The target is a type III effector from Gammaproteobacteria, or possibly one domain of it: MTNLPQSPENIESFIKRVTTQGNTVEFEQTISLIDSHYEFNACAFKNGEQHNEAGTNLGSCKILAFAKLNNLPEHATLHCFGRYYREDVLLNPKGTDHANIRNFIQFGWQGVSFSQLPLVQKS

The starting binder is a nanobody (VHH) of 117 residues: EVQLVESGGGLVQPGGSLRLSCAASGGSISKSEMGWFRQAPGKEREFVAAIDVRVGLIAYADSVKGRFTISADNSKNTAYLQMNSLKPEDTAVYYCAKQSDSDKPDWGQGTLVTVSS

Here is the predicted structure of the unmutated complex.
Amino acid sequence: MTNLPQSPENIESFIKRVTTQGNTVEFEQTISLIDSHYEFNACAFKNGEQHNEAGTNLGSCKILAFAKLNNLPEHATLHCFGRYYREDVLLNPKGTDHANIRNFIQFGWQGVSFSQLPLVQKS
Amino acid sequence: EVQLVESGGGLVQPGGSLRLSCAASGGSISKSEMGWFRQAPGKEREFVAAIDVRVGLIAYADSVKGRFTISADNSKNTAYLQMNSLKPEDTAVYYCAKQSDSDKPDWGQGTLVTVSS
């Protein structure tokens, strides 16, 4: 008997974990959660001073859209990026990598807008 | 210095297929987002397909879903675009792009695809 396949974490459980235990969340887990529960259609989006052409920065597009749809606070949204936020950005505050994470730290939700909704929840 | 070389373009009849290749040198695709964009005469460049090779995240423009397939082969440092069921509206110069989050994309020279009955 093979091992039972693992069920994807549900949205509510993930939101609780990323909000209260954000340091346990990694980027790949967030993307897997989103892909399990949503259909994704890339779109252009603005994030602070970053203008993201449709089809670029797909992880940021998915994460920011997911977080916006589920009303995540800024700190939880940042933890959805996992080590890209906690290590690459936080440990290198003068770095230029991960422009979408850095712009979100500076401008927050007020700076985010999407040309259209890139996520539709699966039935 | 990253260089991207597209190949596989050409003339094809409607309903036909082509496979585009984007061979990268001077940098690995394995930690990058690779994309295909196209520009028809007199139009702005538009998104076609992209793959984040790190996690296998894939996206397509609505106009090509179900007909085009993007893939990457890390061992050949090459991204591919399989284009099936081609339509005259797919006629364009197709560009490959390699993007890391913090940098401007590197662009290839483009390869022309003409779909004509």

The site combines helical residues of the target, including F27, I31, L58 and K62, with F40 on a strand and loops around A54 to N57 and D97 to H98. The nanobody's CDR2 covers the hydrophobic helical patch, its CDR1 meets the backbone of target N57 and L58, and its CDR3 reaches target T56, D97 and H98. From the binder's framework, F47 lies against target A42, A54 and G55, and K65 hydrogen bonds to target N41.

All structures and outcomes here are computed predictions, and no binding was measured. Numbering runs sequentially along each chain, with no antibody scheme. Mutations are always in the binder, and each trial is compared with the baseline, the best design up to that point.

Trial 1 makes A50L, which is predicted to be very harmful. Binder A50, in CDR2, rests against target L58, and with leucine there the complex can no longer be placed reliably. A hydrophobic neighbor does not guarantee room for a larger hydrophobic side chain, and alanine may already fill this space.

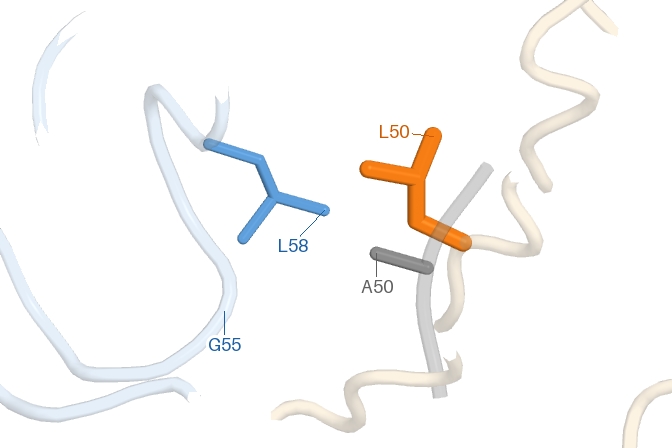
A50L is shown beside target G55 and L58, with the old side chain in gray, the new one in orange and target residues in blue. These views use one predicted model apiece and draw its polar contacts as dashes; the discussion ignores those that don't recur across predictions.

In trial 2, L57E is predicted to be harmless, with no real gain. Binder L57, in CDR2, lies against target I31, L58 and K62. Glutamate gives up that packing and brings its negative charge near target D35, while binder Q99 gains a hydrogen bond to target N57. The new bond may offset the losses. The baseline keeps leucine.

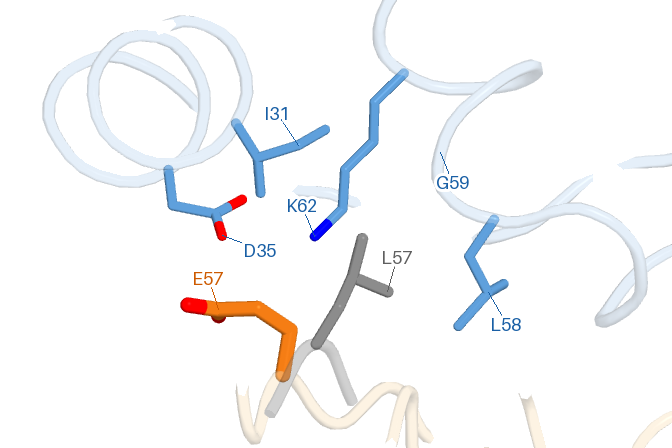
L57E is shown with target I31, D35, L58, G59 and K62.

Trial 3 combines E33N+D101S, and the calculation favors the pair. Binder E33, in CDR1, touches target T56 and hydrogen bonds to the backbone of N57 and L58. Asparagine keeps these contacts, adds a bond to the backbone of target G55 and leans on L58. Its amide can both donate and accept hydrogen bonds, which suits exposed backbone.

In CDR3, the binder's position 101 trades a hydrogen bond to target H98 for packing against D97. CDR2 also gains contacts: binder A50 with target G55, binder R54 with target F27, and binder L57 with target F40. Neither mutation can take the credit alone, and both enter the baseline.

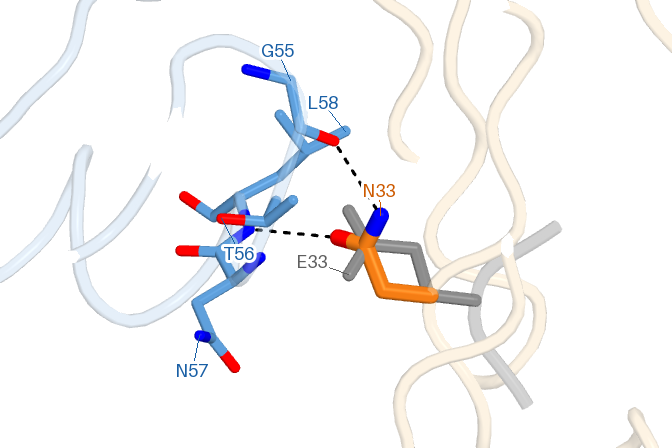
E33N is shown with target G55, T56, N57 and L58.

A50Y+R54S, in trial 4, is strongly disfavored by the calculation. In the baseline, binder A50 fits against target G55 and L58, and binder R54 lies on target F27. The variant has no dependable docked arrangement. Crowding by tyrosine would agree with the leucine result at position 50, though losing arginine may also matter.

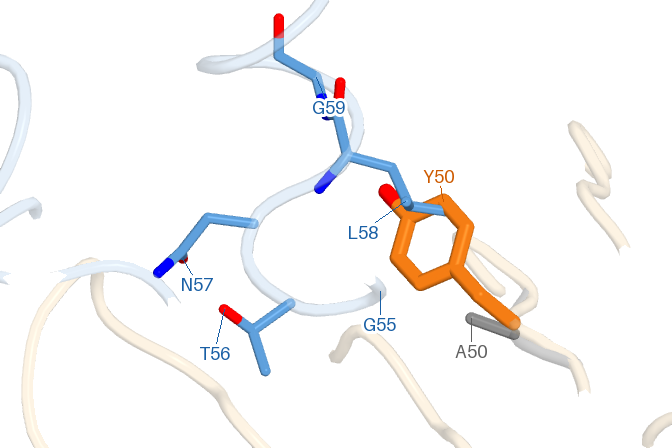
A50Y is shown with target G55, T56, N57, L58 and G59, with the variant laid onto the earlier design's pose.

Trial 5 tests P105G, which is predicted to be severely damaging. Binder P105, in CDR3, has no consistent contact with the target, yet the glycine variant cannot be docked with confidence. Contacts do not explain this. Glycine allows much more backbone freedom than proline, so it may loosen the loop.

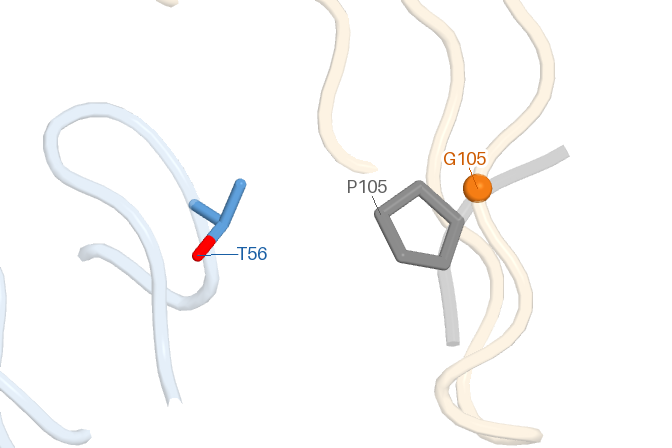
P105G is shown near target T56.

The calculation heavily disfavors D52A in trial 6. Binder D52, in CDR2, only grazes target F27, L58 and G59, but alanine leaves the binding mode uncertain. Removing a charge beside a hydrophobic patch is evidently not enough. Perhaps the position needs more bulk than a methyl group provides.

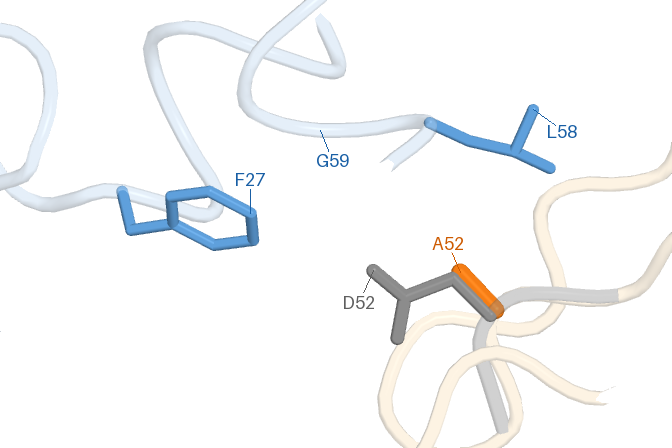
D52A is shown with target F27, L58 and G59.

Trial 7 brings I51V+L57N, predicted to be highly harmful. Both sit in CDR2, where binder I51 just brushes target L58 and binder L57 nestles among target I31, F40, L58 and K62. No reliable complex emerges. A short amide is plausibly a poor substitute for leucine among those side chains, but the valine's effect cannot be separated out.

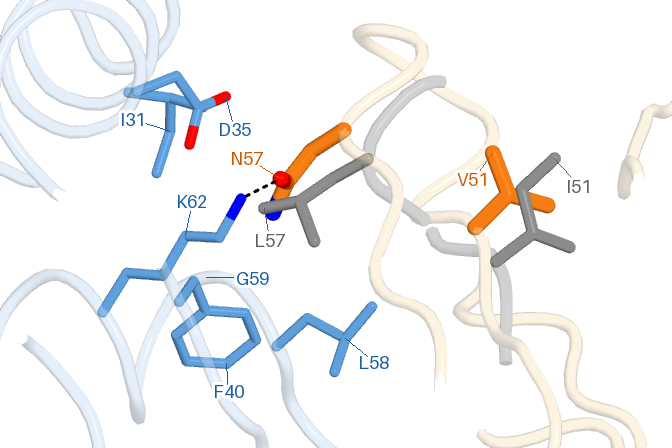
L57N and I51V are shown with target I31, D35, F40, L58, G59 and K62.

D103G, in trial 8, is also predicted to do major damage. Binder D103, in CDR3, hydrogen bonds through its backbone to target Q50 and packs against target A99. With glycine, the model finds no convincing placement. Glycine could in principle keep a backbone bond, so lost packing or a more mobile loop is the likelier cause.

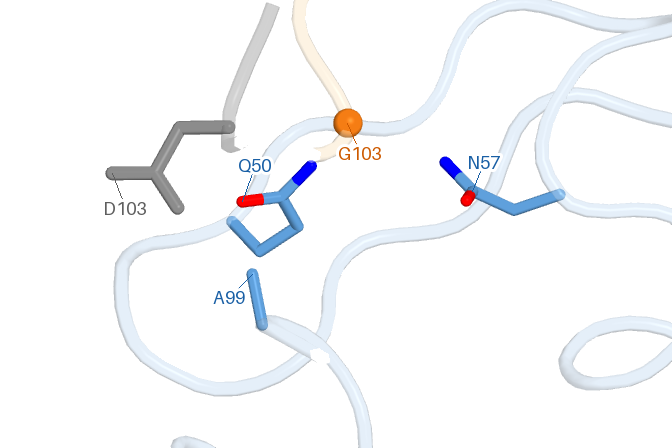
D103G is shown with target Q50, N57 and A99.

Trial 9 pairs N33T+Q99Y and is strongly disfavored. Binder N33 bonds to the backbone of target G55, N57 and L58, while binder Q99, in CDR3, touches target T56 and N57 and hydrogen bonds to the latter. The variant yields no trustworthy pose. Both amides on this target loop are replaced at once, and either threonine's shorter reach or tyrosine's bulk could be responsible.

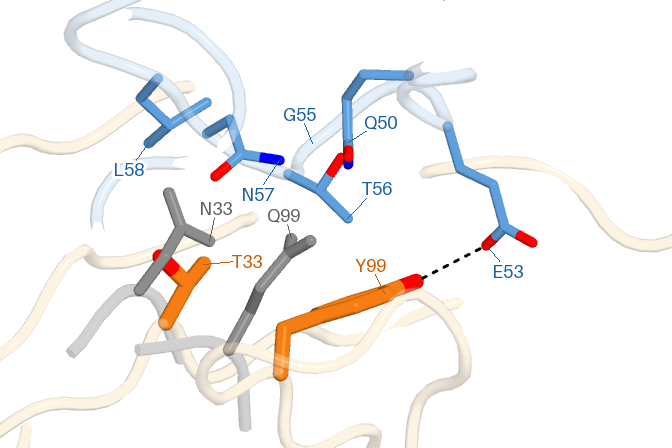
N33T and Q99Y are shown with target Q50, E53, G55, T56, N57 and L58.

In trial 10, D52L+P105L is predicted to be advantageous. Where aspartate made only glancing contact, binder L52 now packs against target F27, a natural partner for a nonpolar side chain. Binder L105 reaches target T56, which proline did not steadily touch.

Nearby, binder R54 leaves target F27 and hydrogen bonds to target Y84, and the backbone of binder S102 bonds to target Q50 and N57. The gain could come from either leucine or from these rearrangements. Both mutations are carried into the baseline.

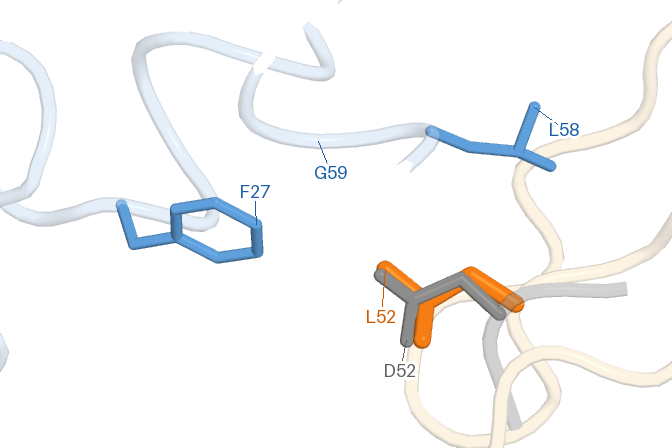
D52L is shown with target F27, L58 and G59.

Trial 11, L57Y+L105V, is predicted to be very damaging. It removes the leucine that binder position 57 sets among target I31, F40, L58 and K62, along with the one that position 105 rests on target T56. The pose becomes unreliable. Tyrosine may be too large for the first spot, or valine too short for the second.

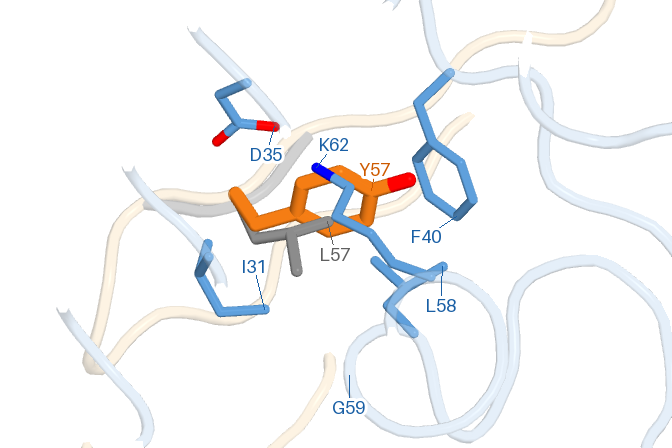
L57Y is shown with target I31, D35, F40, L58, G59 and K62, with the variant laid onto the earlier design's pose.

L57D alone makes up trial 12, and the calculation disfavors it by a wide margin. Leucine's packing against target I31, F40, L58 and K62 gives way to no well-defined complex. Charge alone is an incomplete explanation, since glutamate is tolerated here in trial 2. Aspartate is shorter and may be less able to steer its carboxylate away from the nonpolar surface, although the baseline also differs between these trials.

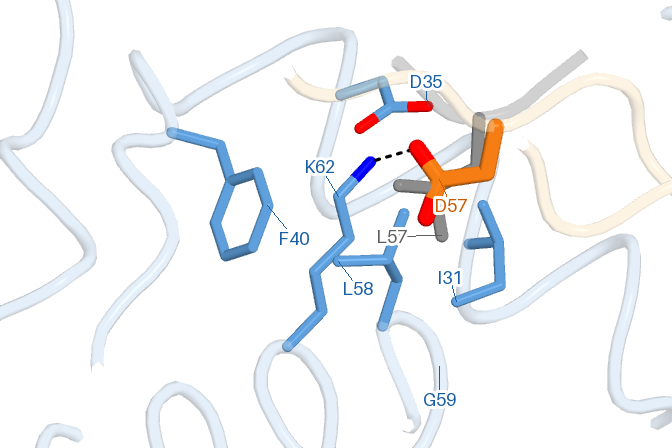
L57D is shown with target I31, D35, F40, L58, G59 and K62.

Trial 13 introduces L57F+I58H, with a large harmful effect predicted. Binder I58, next to the well-packed L57 in CDR2, has only slight contact with target F40. The variant cannot be positioned with any certainty. Phenylalanine preserves hydrophobicity at 57, so its shape may be at fault, but the histidine could equally be the problem.

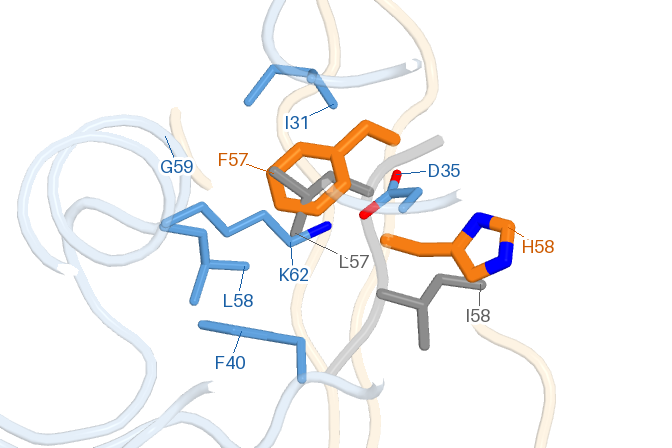
L57F and I58H are shown with target I31, D35, F40, L58, G59 and K62.

L57V+I58S, in trial 14, is sharply disfavored. Here a pose survives and shows what is lost. Binder V57 merely skims target I31, D35, L58 and K62, and no longer reaches F40. Binder S58 loses isoleucine's light touch on target F40 as well. The smaller side chains appear to leave the patch underfilled, though their shares of the loss are unknown.

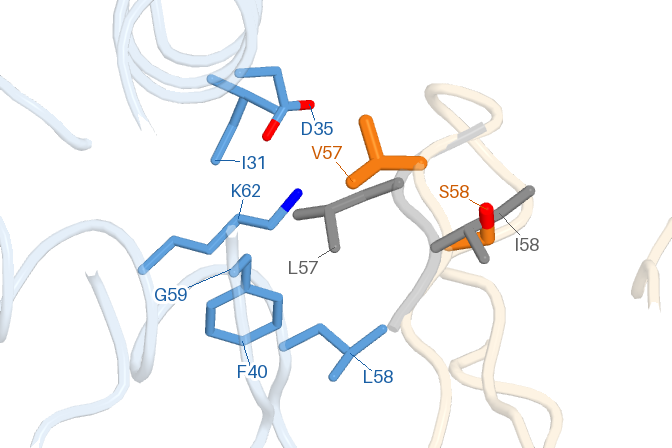
L57V and I58S are shown with target I31, D35, F40, L58, G59 and K62.

Trial 15 makes L105N, predicted to be markedly harmful. Leucine at this binder position packs against target T56, whereas asparagine hardly meets it. The two are fairly close in size, which suggests that nonpolar character matters. That would also fit the preference for proline over glycine.

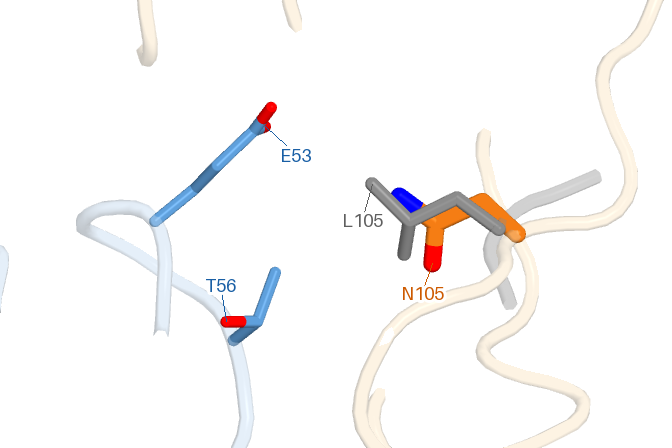
L105N is shown with target E53 and T56.

In trial 16, the calculation strongly disfavors L52Y+L105F. The binder's leucines against target F27 and T56 both become aromatic, and no credible pose remains. A ring might seem a good partner for target F27, but at least one of these positions probably cannot accommodate one.

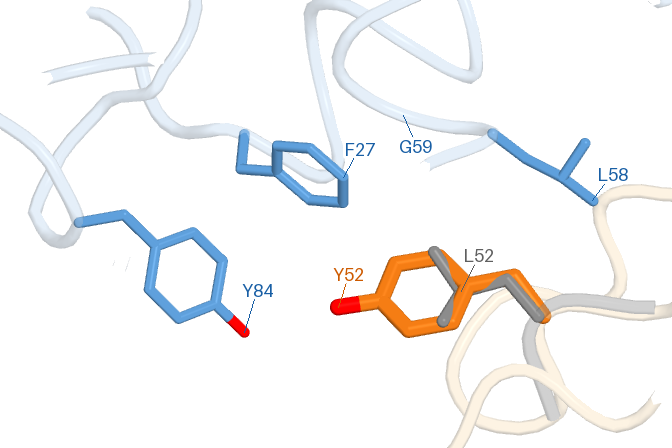
L52Y is shown with target F27, L58, G59 and Y84.

N33H+L52I, in trial 17, is predicted to be badly damaging. Binder N33 had bonded to the backbone of target G55, N57 and L58, and binder L52 had packed on target F27; the variant's placement is unresolved. Histidine presents its polar atoms on a bulkier ring, and isoleucine branches closer to the backbone than leucine. Either difference could spoil a close fit.

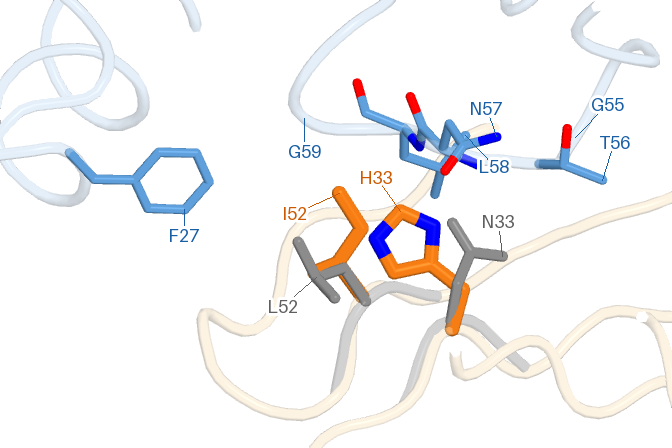
N33H and L52I are shown with target F27, G55, T56, N57, L58 and G59, with the variant laid onto the earlier design's pose.

Trial 18 restores the starting residue with S101D, which is predicted to be very helpful. Binder S101 has no lasting target contact in this baseline. Aspartate packs against target H98, and the two backbones hydrogen bond, while binder D103 gains a bond to the backbone of target A99. There are costs: binder D101 sits near the like charge of target D88, binder Q99 loses its T56 packing and a bond to target N57, and binder S102 loses its bond to target Q50.

Better seating of CDR3 on target H98 and A99 seems to outweigh these costs, and D101 joins the baseline. The result also suggests that E33N drives the gain in trial 3, although the surrounding sequence has since changed.

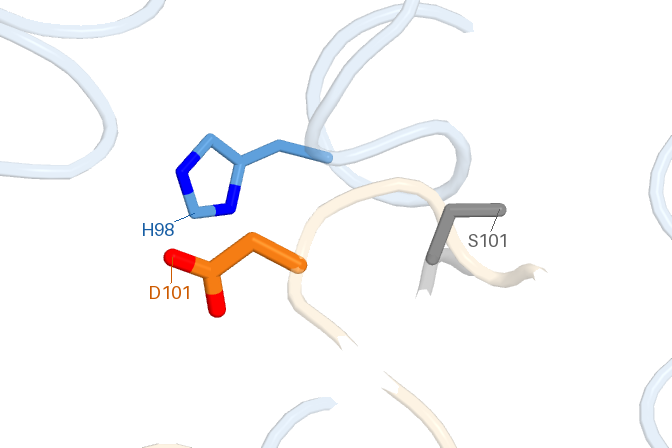
S101D is shown with target H98, with the old binder laid onto the new pose.

Trial 19 applies Q99N+D101G, which the calculation strongly disfavors. Binder N99 still hydrogen bonds to target N57, though no longer to its backbone. Binder G101 keeps the backbone bond to target H98 and sheds the charge near D88, but loses the packing on H98. Binder D103 gains contacts with target N57 and N100, while binder L57 slips off target I31. The lost packing may outweigh the new bonds, but neither mutation is isolated.

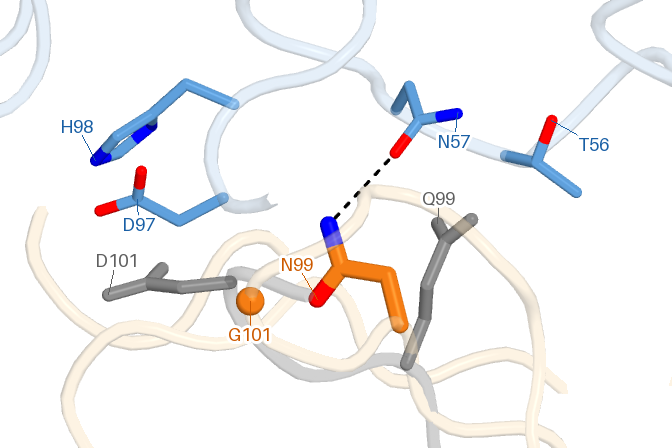
D101G and Q99N are shown with target T56, N57, D97 and H98.

The best design overall is that of trial 18. It differs from the start by E33N+D52L+P105L, is predicted to be far better, and has a confidently modelled interface. Its sequence is: EVQLVESGGGLVQPGGSLRLSCAASGGSISKSNMGWFRQAPGKEREFVAAILVRVGLIAYADSVKGRFTISADNSKNTAYLQMNSLKPEDTAVYYCAKQSDSDKLDWGQGTLVTVSS

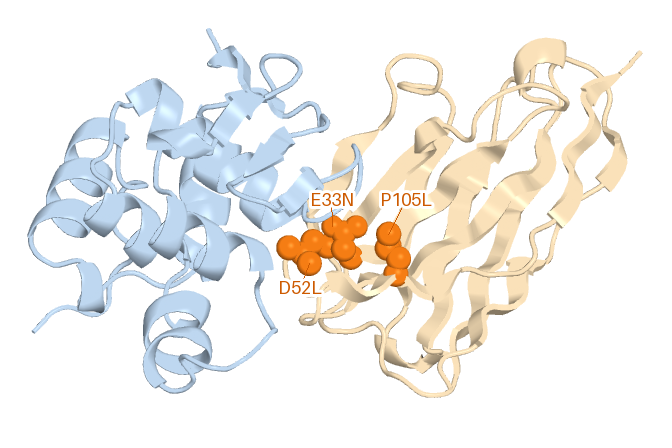
The whole final complex is shown with the target in pale blue, the binder in pale orange and the side chains that differ from the start as orange spheres.

Against this target, the predictions favor medium-sized aliphatic side chains on the hydrophobic patch. Binder L52 and V55 cover target F27, and binder L57 sits among target I31, F40, L58 and K62. Binder position 50 is best left as alanine against target G55 and L58, while leucine at 105 suits target T56.

Around that packing, the predictions favor well-placed polar groups: binder N33 and Q99 on the backbone of the target's G55 to L58 stretch, and aspartates at binder 101 and 103 against target H98 and A99. At the edges, binder R54 meets target Y84, and the framework's R45, F47 and K65 meet target E53, A54 and G55, and N41 respectively, though these framework positions are untested.

The changes the calculations argue against are added bulk at binder 50, alanine at 52, aspartate at 57, asparagine at 105 and glycine in CDR3. Aromatic replacements at 52, 57, 99 and 105 also fare poorly, though each is seen only alongside another mutation. Overall, the modelled interface favors side chains of closely matched length and shape over ones that are simply larger or more hydrophobic.